The target is a TusA family sulfurtransferase from Chloroflexota.

Target sequence: MNNSQSAITLDMRGEICPTPLIKAMEAMKGAEKGQSIDMITDFLPAILTVSNAALKEGWNINVELIAEKEWIVRLIPVANKT

Starting nanobody, numbered sequentially along the chain: QVQLQESGGGLVQAGGSLRLSCAASGTIFGIIVSGWYRQAPGKEREFVATIISDGSTNYADSVKGRFTISRDNAKNTVYLQMNSLKPEDTAVYYCAVLALLYAGSRRYEVYWGQGTQVTVSS

Modelled complex:
Amino acid sequence: MNNSQSAITLDMRGEICPTPLIKAMEAMKGAEKGQSIDMITDFLPAILTVSNAALKEGWNINVELIAEKEWIVRLIPVANKT
Amino acid sequence: QVQLQESGGGLVQAGGSLRLSCAASGTIFGIIVSGWYRQAPGKEREFVATIISDGSTNYADSVKGRFTISRDNAKNTVYLQMNSLKPEDTAVYYCAVLALLYAGSRRYEVYWGQGTQVTVSS
Repeated sequence: MNNSQSAITLDMRGEICPTPLIKAMEAMKGAEKGQSIDMITDFLPAILTVSNAALKEGWNINVELIAEKEWIVRLIPVANKT
Repeated sequence: QVQLQESGGGLVQAGGSLRLSCAASGTIFGIIVSGWYRQAPGKEREFVATIISDGSTNYADSVKGRFTISRDNAKNTVYLQMNSLKPEDTAVYYCAVLALLYAGSRRYEVYWGQGTQVTVSS
């Protein structure tokens, strides 16, 4: 049963700075209330840079290895940002 | 949990050097990425340098040739050697890591330090 809104997916494999940051910021700005964002990356430094931006914008972060040398960075919106 | 402690900041004249340290403590199986970021007053926090588990490094253009990131995996410590400092390097410097807390987990955690002030006077 699908009981949550679909995440915005950003396929950033093969991308290096600044593209992952730019796309993640665009996605956070355009996300619907409660919508999460999944960024797939193979460029490890982007994980820290995007995490910094997400925390500043009030998003929670989850990072998981999903395949050899591929990570998913999940940006999870906080219900209230004050 | 994991805590990061930056040290080594301070006041230095232009042309001088400082070495920042960031020691990670707590339960850590491995650190995959370590990085330094900085934030000057009224500006956004910006990337400075990263080092990843295979030893590869990346630097912001503004610091290449002057700053060197390194690590001591036995101590879970990352360093930033800052040479030829300029007033433009004045900022709070933050370390960050992407860490695997337990063997066999696929889940990684991001931790940020609380920052150390670097002030470069002309």

All structures and effects described here are computed predictions, and none has been checked by experiment.

The first mutant carries N58D in the nanobody's CDR2, where the asparagine only grazes target F43 and P45. Predicted binding is essentially unchanged. The aspartate brushes F43 alone, and a small polar residue seems to contribute little here, charged or not. The starting design remains the parent sequence.

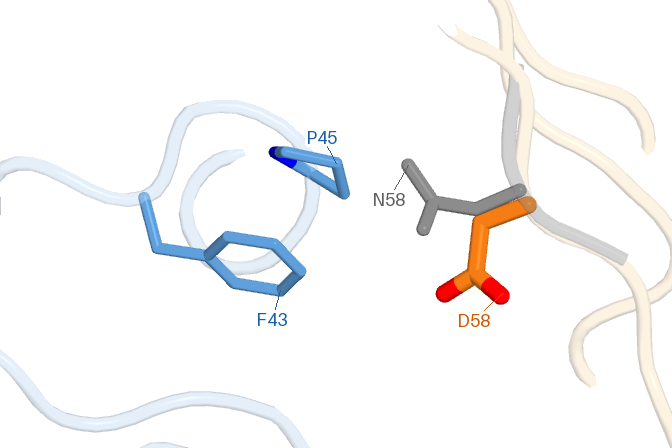
N58D beside target F43 and P45, with the old side chain in gray, the new one in orange and target residues in blue. In every panel, a dashed line is a polar contact in that particular model; a bond that most other predictions lack is treated as absent in the text.

N58I replaces the same lightly touching asparagine with a branched hydrophobic residue. This mutant is predicted to bind more weakly and is dropped. Isoleucine does settle against target F43 and P45, so the contacts do not explain the loss, and touching that patch is evidently not enough.

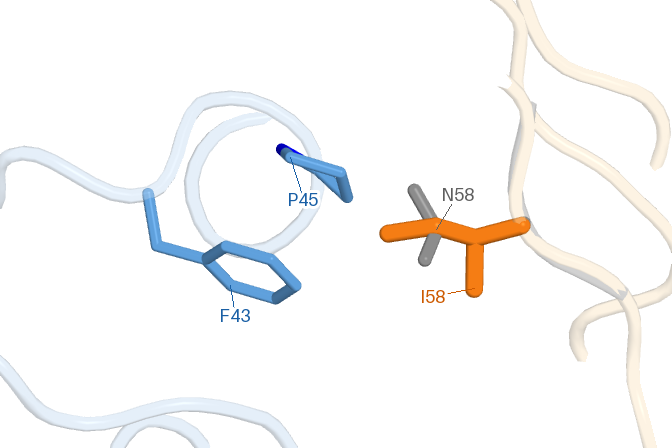
N58I with target F43 and P45.

In CDR3, L98E puts an acid in place of a leucine that rests against target I47 and V63. The swap is predicted to destabilize the complex severely. No reliable binding arrangement emerges, probably because a carboxylate pays heavily for giving up water among nonpolar side chains.

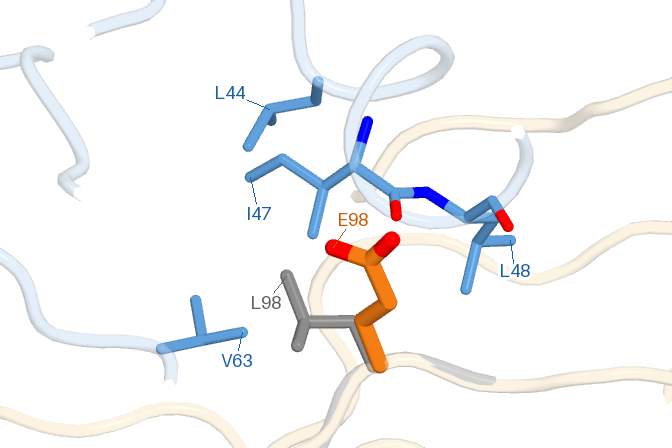
L98E, overlaid on the parent's pose, with target L44, I47, L48 and V63.

L98D tries the shorter acid at the same site, again removing the leucine's contacts with target I47 and V63. Predicted affinity is far lower, and the nanobody once more cannot be placed with confidence. Shortening the side chain does not appear to relieve the cost of the charge. Neither acid is kept.

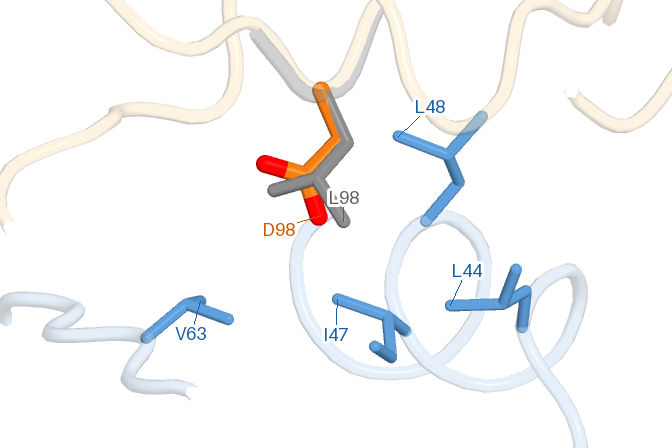
L98D, overlaid on the parent's pose, with target L44, I47, L48 and V63.

I32V removes a methylene from a CDR1 residue that leans on target L44. It is expected to enhance affinity, and the mutant becomes the parent sequence. Valine keeps the L44 contact. The smaller side chain may fit more easily in this background, though the contacts show no clear cause.

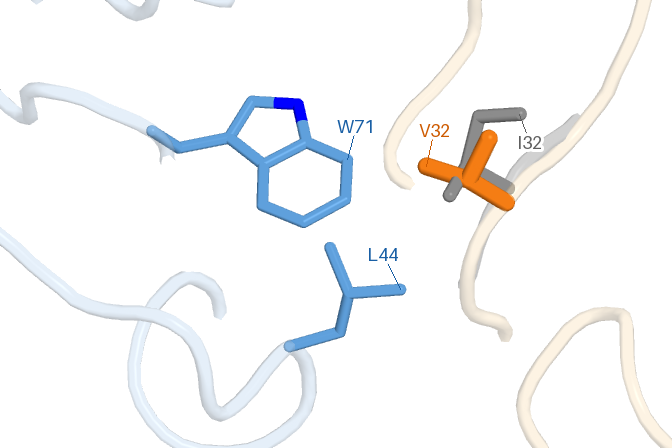
I32V with target L44 and W71.

The next mutant combines V32Y in CDR1 with A96W and V110F in CDR3. The old residues lie against target L44, L48 and S51, respectively. Predicted binding is much weaker, with no dependable pose, and the swaps are discarded. Each puts an aromatic ring where a compact side chain already meets the target, so crowding is plausible, but no single swap can be blamed.

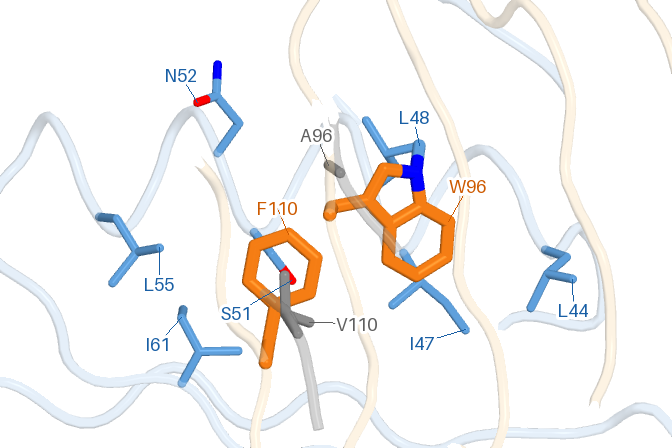
V110F and A96W with target L44, I47, L48, S51, N52, L55 and I61.

N58F returns to the CDR2 asparagine that skims target F43 and P45. The swap is predicted to stabilize the complex and joins V32 in the parent sequence. Phenylalanine lies against both target residues, and nanobody Y37 gains a contact with target N52. Since isoleucine reaches the same pair without benefit, shape probably matters: a flat aromatic ring is well suited to the faces of phenylalanine and proline.

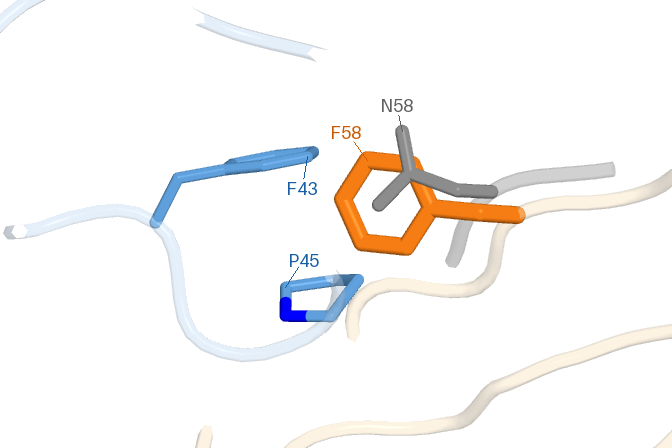
N58F with target F43 and P45.

F29Y, I52T and Y102G come together, one in each CDR. Of the old residues, only I52 consistently meets the target, at L44 and P45. Predicted affinity stays about level, and the parent sequence is retained. T52 keeps L44 and trades P45 for W71, while positions 29 and 102 still make no lasting contact. Nanobody Y37 loses its contact with target N52, R45 its backbone hydrogen bond to that residue, and Y108 its contact with target L65. These losses seem to be affordable or offset.

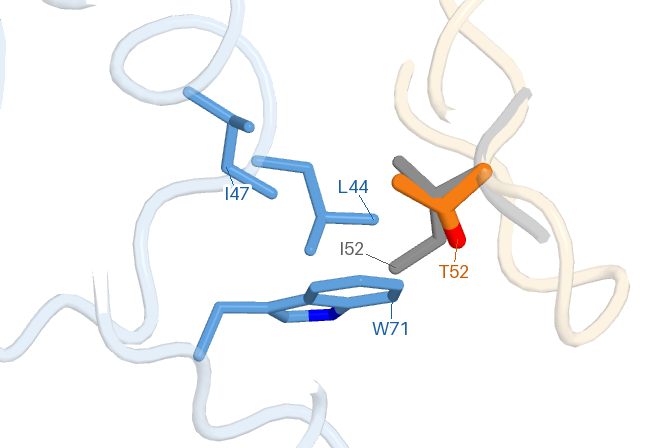
I52T, with the parent overlaid on the new pose, beside target L44, I47 and W71.

Another mutant joins S53N in CDR2 to L98D and Y108T in CDR3. S53 grazes target L44, and L98 touches I47 and V63. Y108 lies against target V63 and L65 and pairs its backbone with that of V63. The combination is expected to reduce affinity and is not kept. N53 still grazes L44, D98 touches only I47, and T108 holds the backbone bond while its side chain meets W71 instead. Poorer nonpolar cover of V63 may contribute. The aspartate is less disruptive in this mutant than it is alone in the starting design, so its cost seems to depend on context.

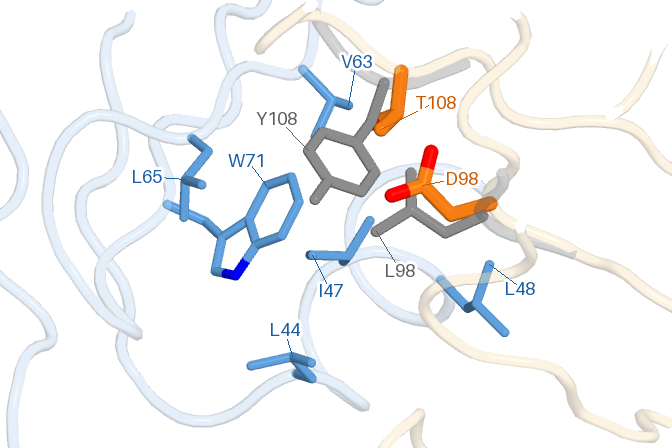
L98D and Y108T with target L44, I47, L48, V63, L65 and W71.

F58S, R106G and Y108F are combined next. F58 covers target F43 and P45, R106 in CDR3 touches target E64 and hydrogen-bonds to the backbone of L65, and Y108 engages V63 and L65. The mutant is predicted to bind far more weakly and is set aside. S58 and G106 lose steady contact, while F108 touches V63 and W71 without the backbone bond. The salt bridge from nanobody E44 to target K56 also goes. Losing both the aromatic patch and CDR3's pairing with the target strand could explain the drop, though their shares cannot be separated.

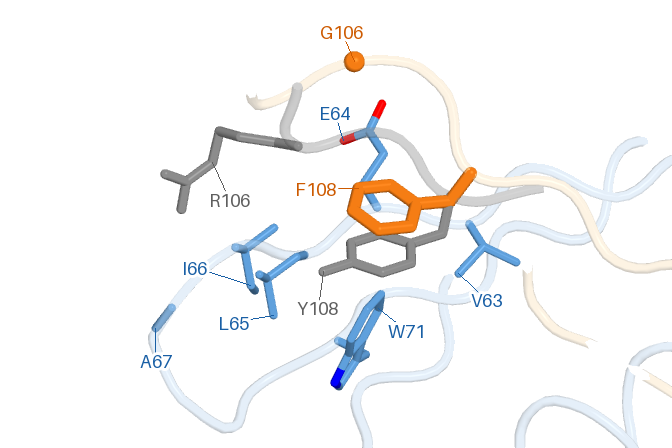
Y108F and R106G with target V63, E64, L65, I66, A67 and W71.

I52F enlarges the CDR2 residue that sits against target L44 and P45. A large fall in affinity is predicted, so isoleucine stays. The ring touches only L44, nanobody F58 comes off P45, and Y37 and R45 each lose an interaction with target N52. Given that the mutant containing the smaller threonine holds level, excess bulk displacing neighboring contacts is the likely problem.

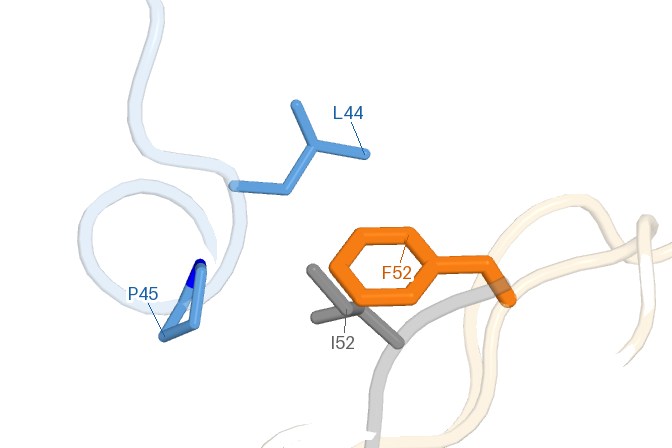
I52F with target L44 and P45.

V33L in CDR1 is tried with F58S and R106P. V33 touches target L44 and L48, F58 covers F43 and P45, and R106 engages E64 and the L65 backbone. Together the swaps are predicted to destabilize the complex greatly, and none is carried forward. L33 shifts to target I47 and L48, S58 meets L44 instead of its former patch, and nanobody V32 loses L44. P106 makes no lasting contact, consistent with proline lacking the amide hydrogen used in strand pairing. The shifts suggest a differently seated nanobody, with no one swap isolated as the cause.

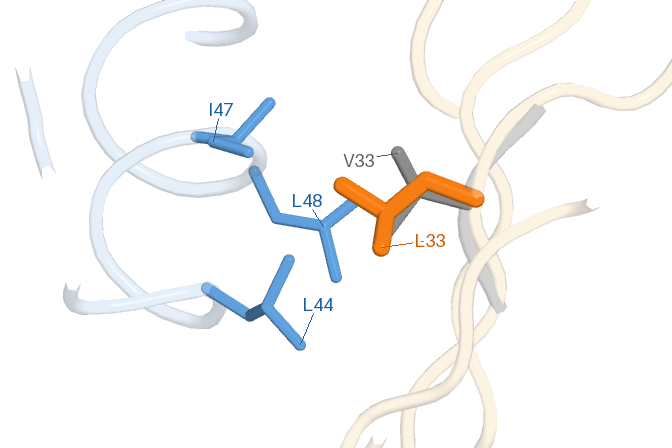
V33L, with the parent overlaid on the new pose, beside target L44, I47 and L48.

T50G removes the CDR2 side chain that rests on target P45. Predicted binding is much weaker, and the parent sequence stands. Glycine has no steady contact, and although nanobody V33 now reaches P45, the framework loses contacts with target N52 and K56. Threonine probably both fills space beside the proline and steadies its own strand, which flexible glycine would do poorly.

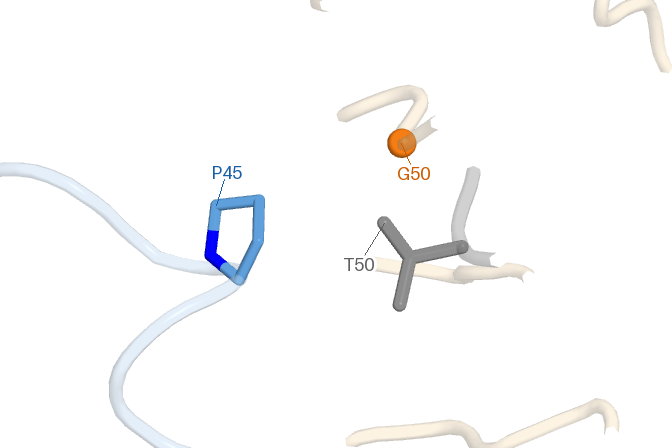
T50G with target P45.

V110A trims the CDR3 valine that lies against target S51. This swap is expected to reduce affinity sharply and is rejected. Alanine only skims L48 and S51, and framework contacts with target N52 and K56 are again lost. The valine's methyl groups seem to be needed for a close fit against the target helix.

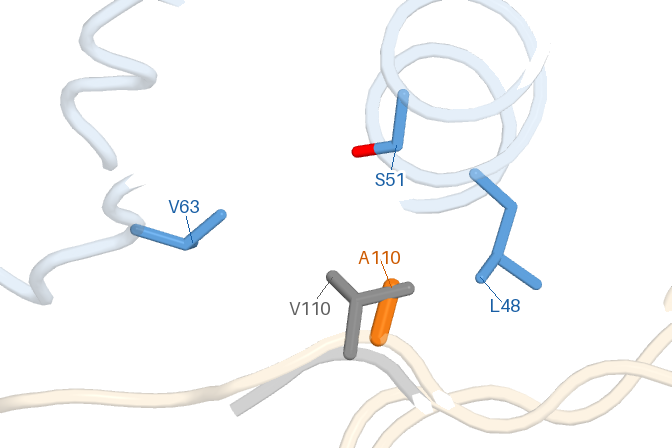
V110A with target L48, S51 and V63.

R106W alters only the arginine that touches target E64 and bonds to the L65 backbone. Predicted affinity is far lower, so arginine is retained. Tryptophan keeps the backbone pairing and lies against L65, but loses the E64 contact and the arginine's additional hydrogen bond to L65. Nanobody R45 also loses its backbone bond to target N52. Backbone pairing alone appears insufficient, and a flexible, positive hydrogen-bond donor probably suits this strand edge better than a rigid ring.

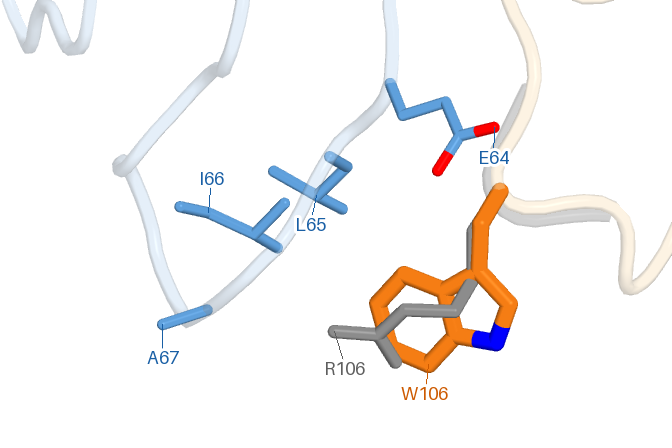
R106W with target E64, L65, I66 and A67.

V32I, L98A and Y102G make up the next mutant. V32 touches target L44, L98 touches I47 and V63, and Y102 has no steady contact. It is predicted to bind more tightly and becomes the parent sequence. The restored I32 reaches target W71 as well as L44, A98 only grazes I47 and L48, and G102 stays clear. Nanobody Y108 trades L65 for W71, and R107 meets target E64, albeit near the like charge of target R74. A smaller residue at 98 may let its neighbors settle around W71, but no swap can be credited alone. Leucine is evidently dispensable here, which points to charge as the trouble with the acids.

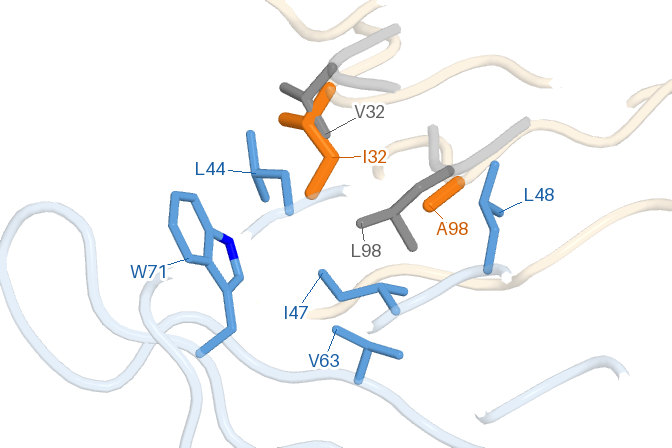
L98A and V32I with target L44, I47, L48, V63 and W71.

This last mutant is the best design overall. It differs from the start by N58F, L98A and Y102G, and has a confidently modelled interface and far stronger predicted binding.

Final sequence: QVQLQESGGGLVQAGGSLRLSCAASGTIFGIIVSGWYRQAPGKEREFVATIISDGSTFYADSVKGRFTISRDNAKNTVYLQMNSLKPEDTAVYYCAVAALLGAGSRRYEVYWGQGTQVTVSS

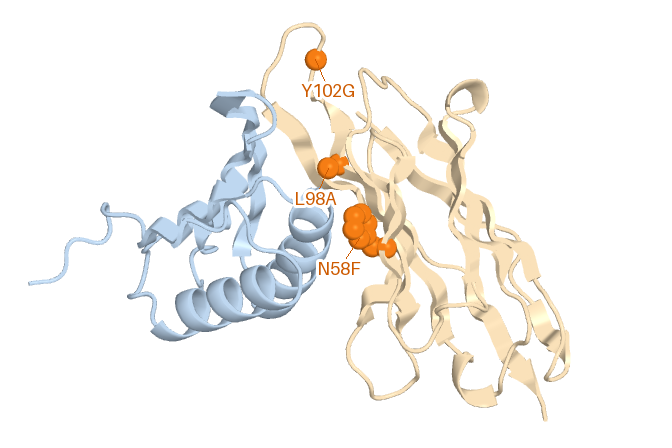
The final complex, with the target in pale blue, the nanobody in pale orange and side chains that differ from the start as orange spheres.

The predictions favor close-fitting, mostly nonpolar cover of target F43, L44, P45 and L48. That means an aromatic ring at nanobody position 58, threonine at 50 and modestly sized residues at 32, 33, 52 and 96. Along the target helix, valine at nanobody 110 fits against S51, and the framework supplies contacts that are never swapped directly: Y37 hydrogen-bonds to target T49, R45 to N52, and E44 forms a salt bridge with K56, while W112 lies against N52 and L55.

On the target strand, the favored designs pair nanobody Y108 and R106 with the backbones of V63 and L65, keeping arginine at 106 and the tyrosine against target V63 and W71. Nanobody position 98 does well uncharged and can be as small as alanine, while 29 and 102 appear to contribute little directly. The predictions argue against acids at 98, isoleucine at 58, phenylalanine at 52, tryptophan at 106, simultaneous aromatics at 32, 96 and 110, and trimming the side chains at 50 or 110.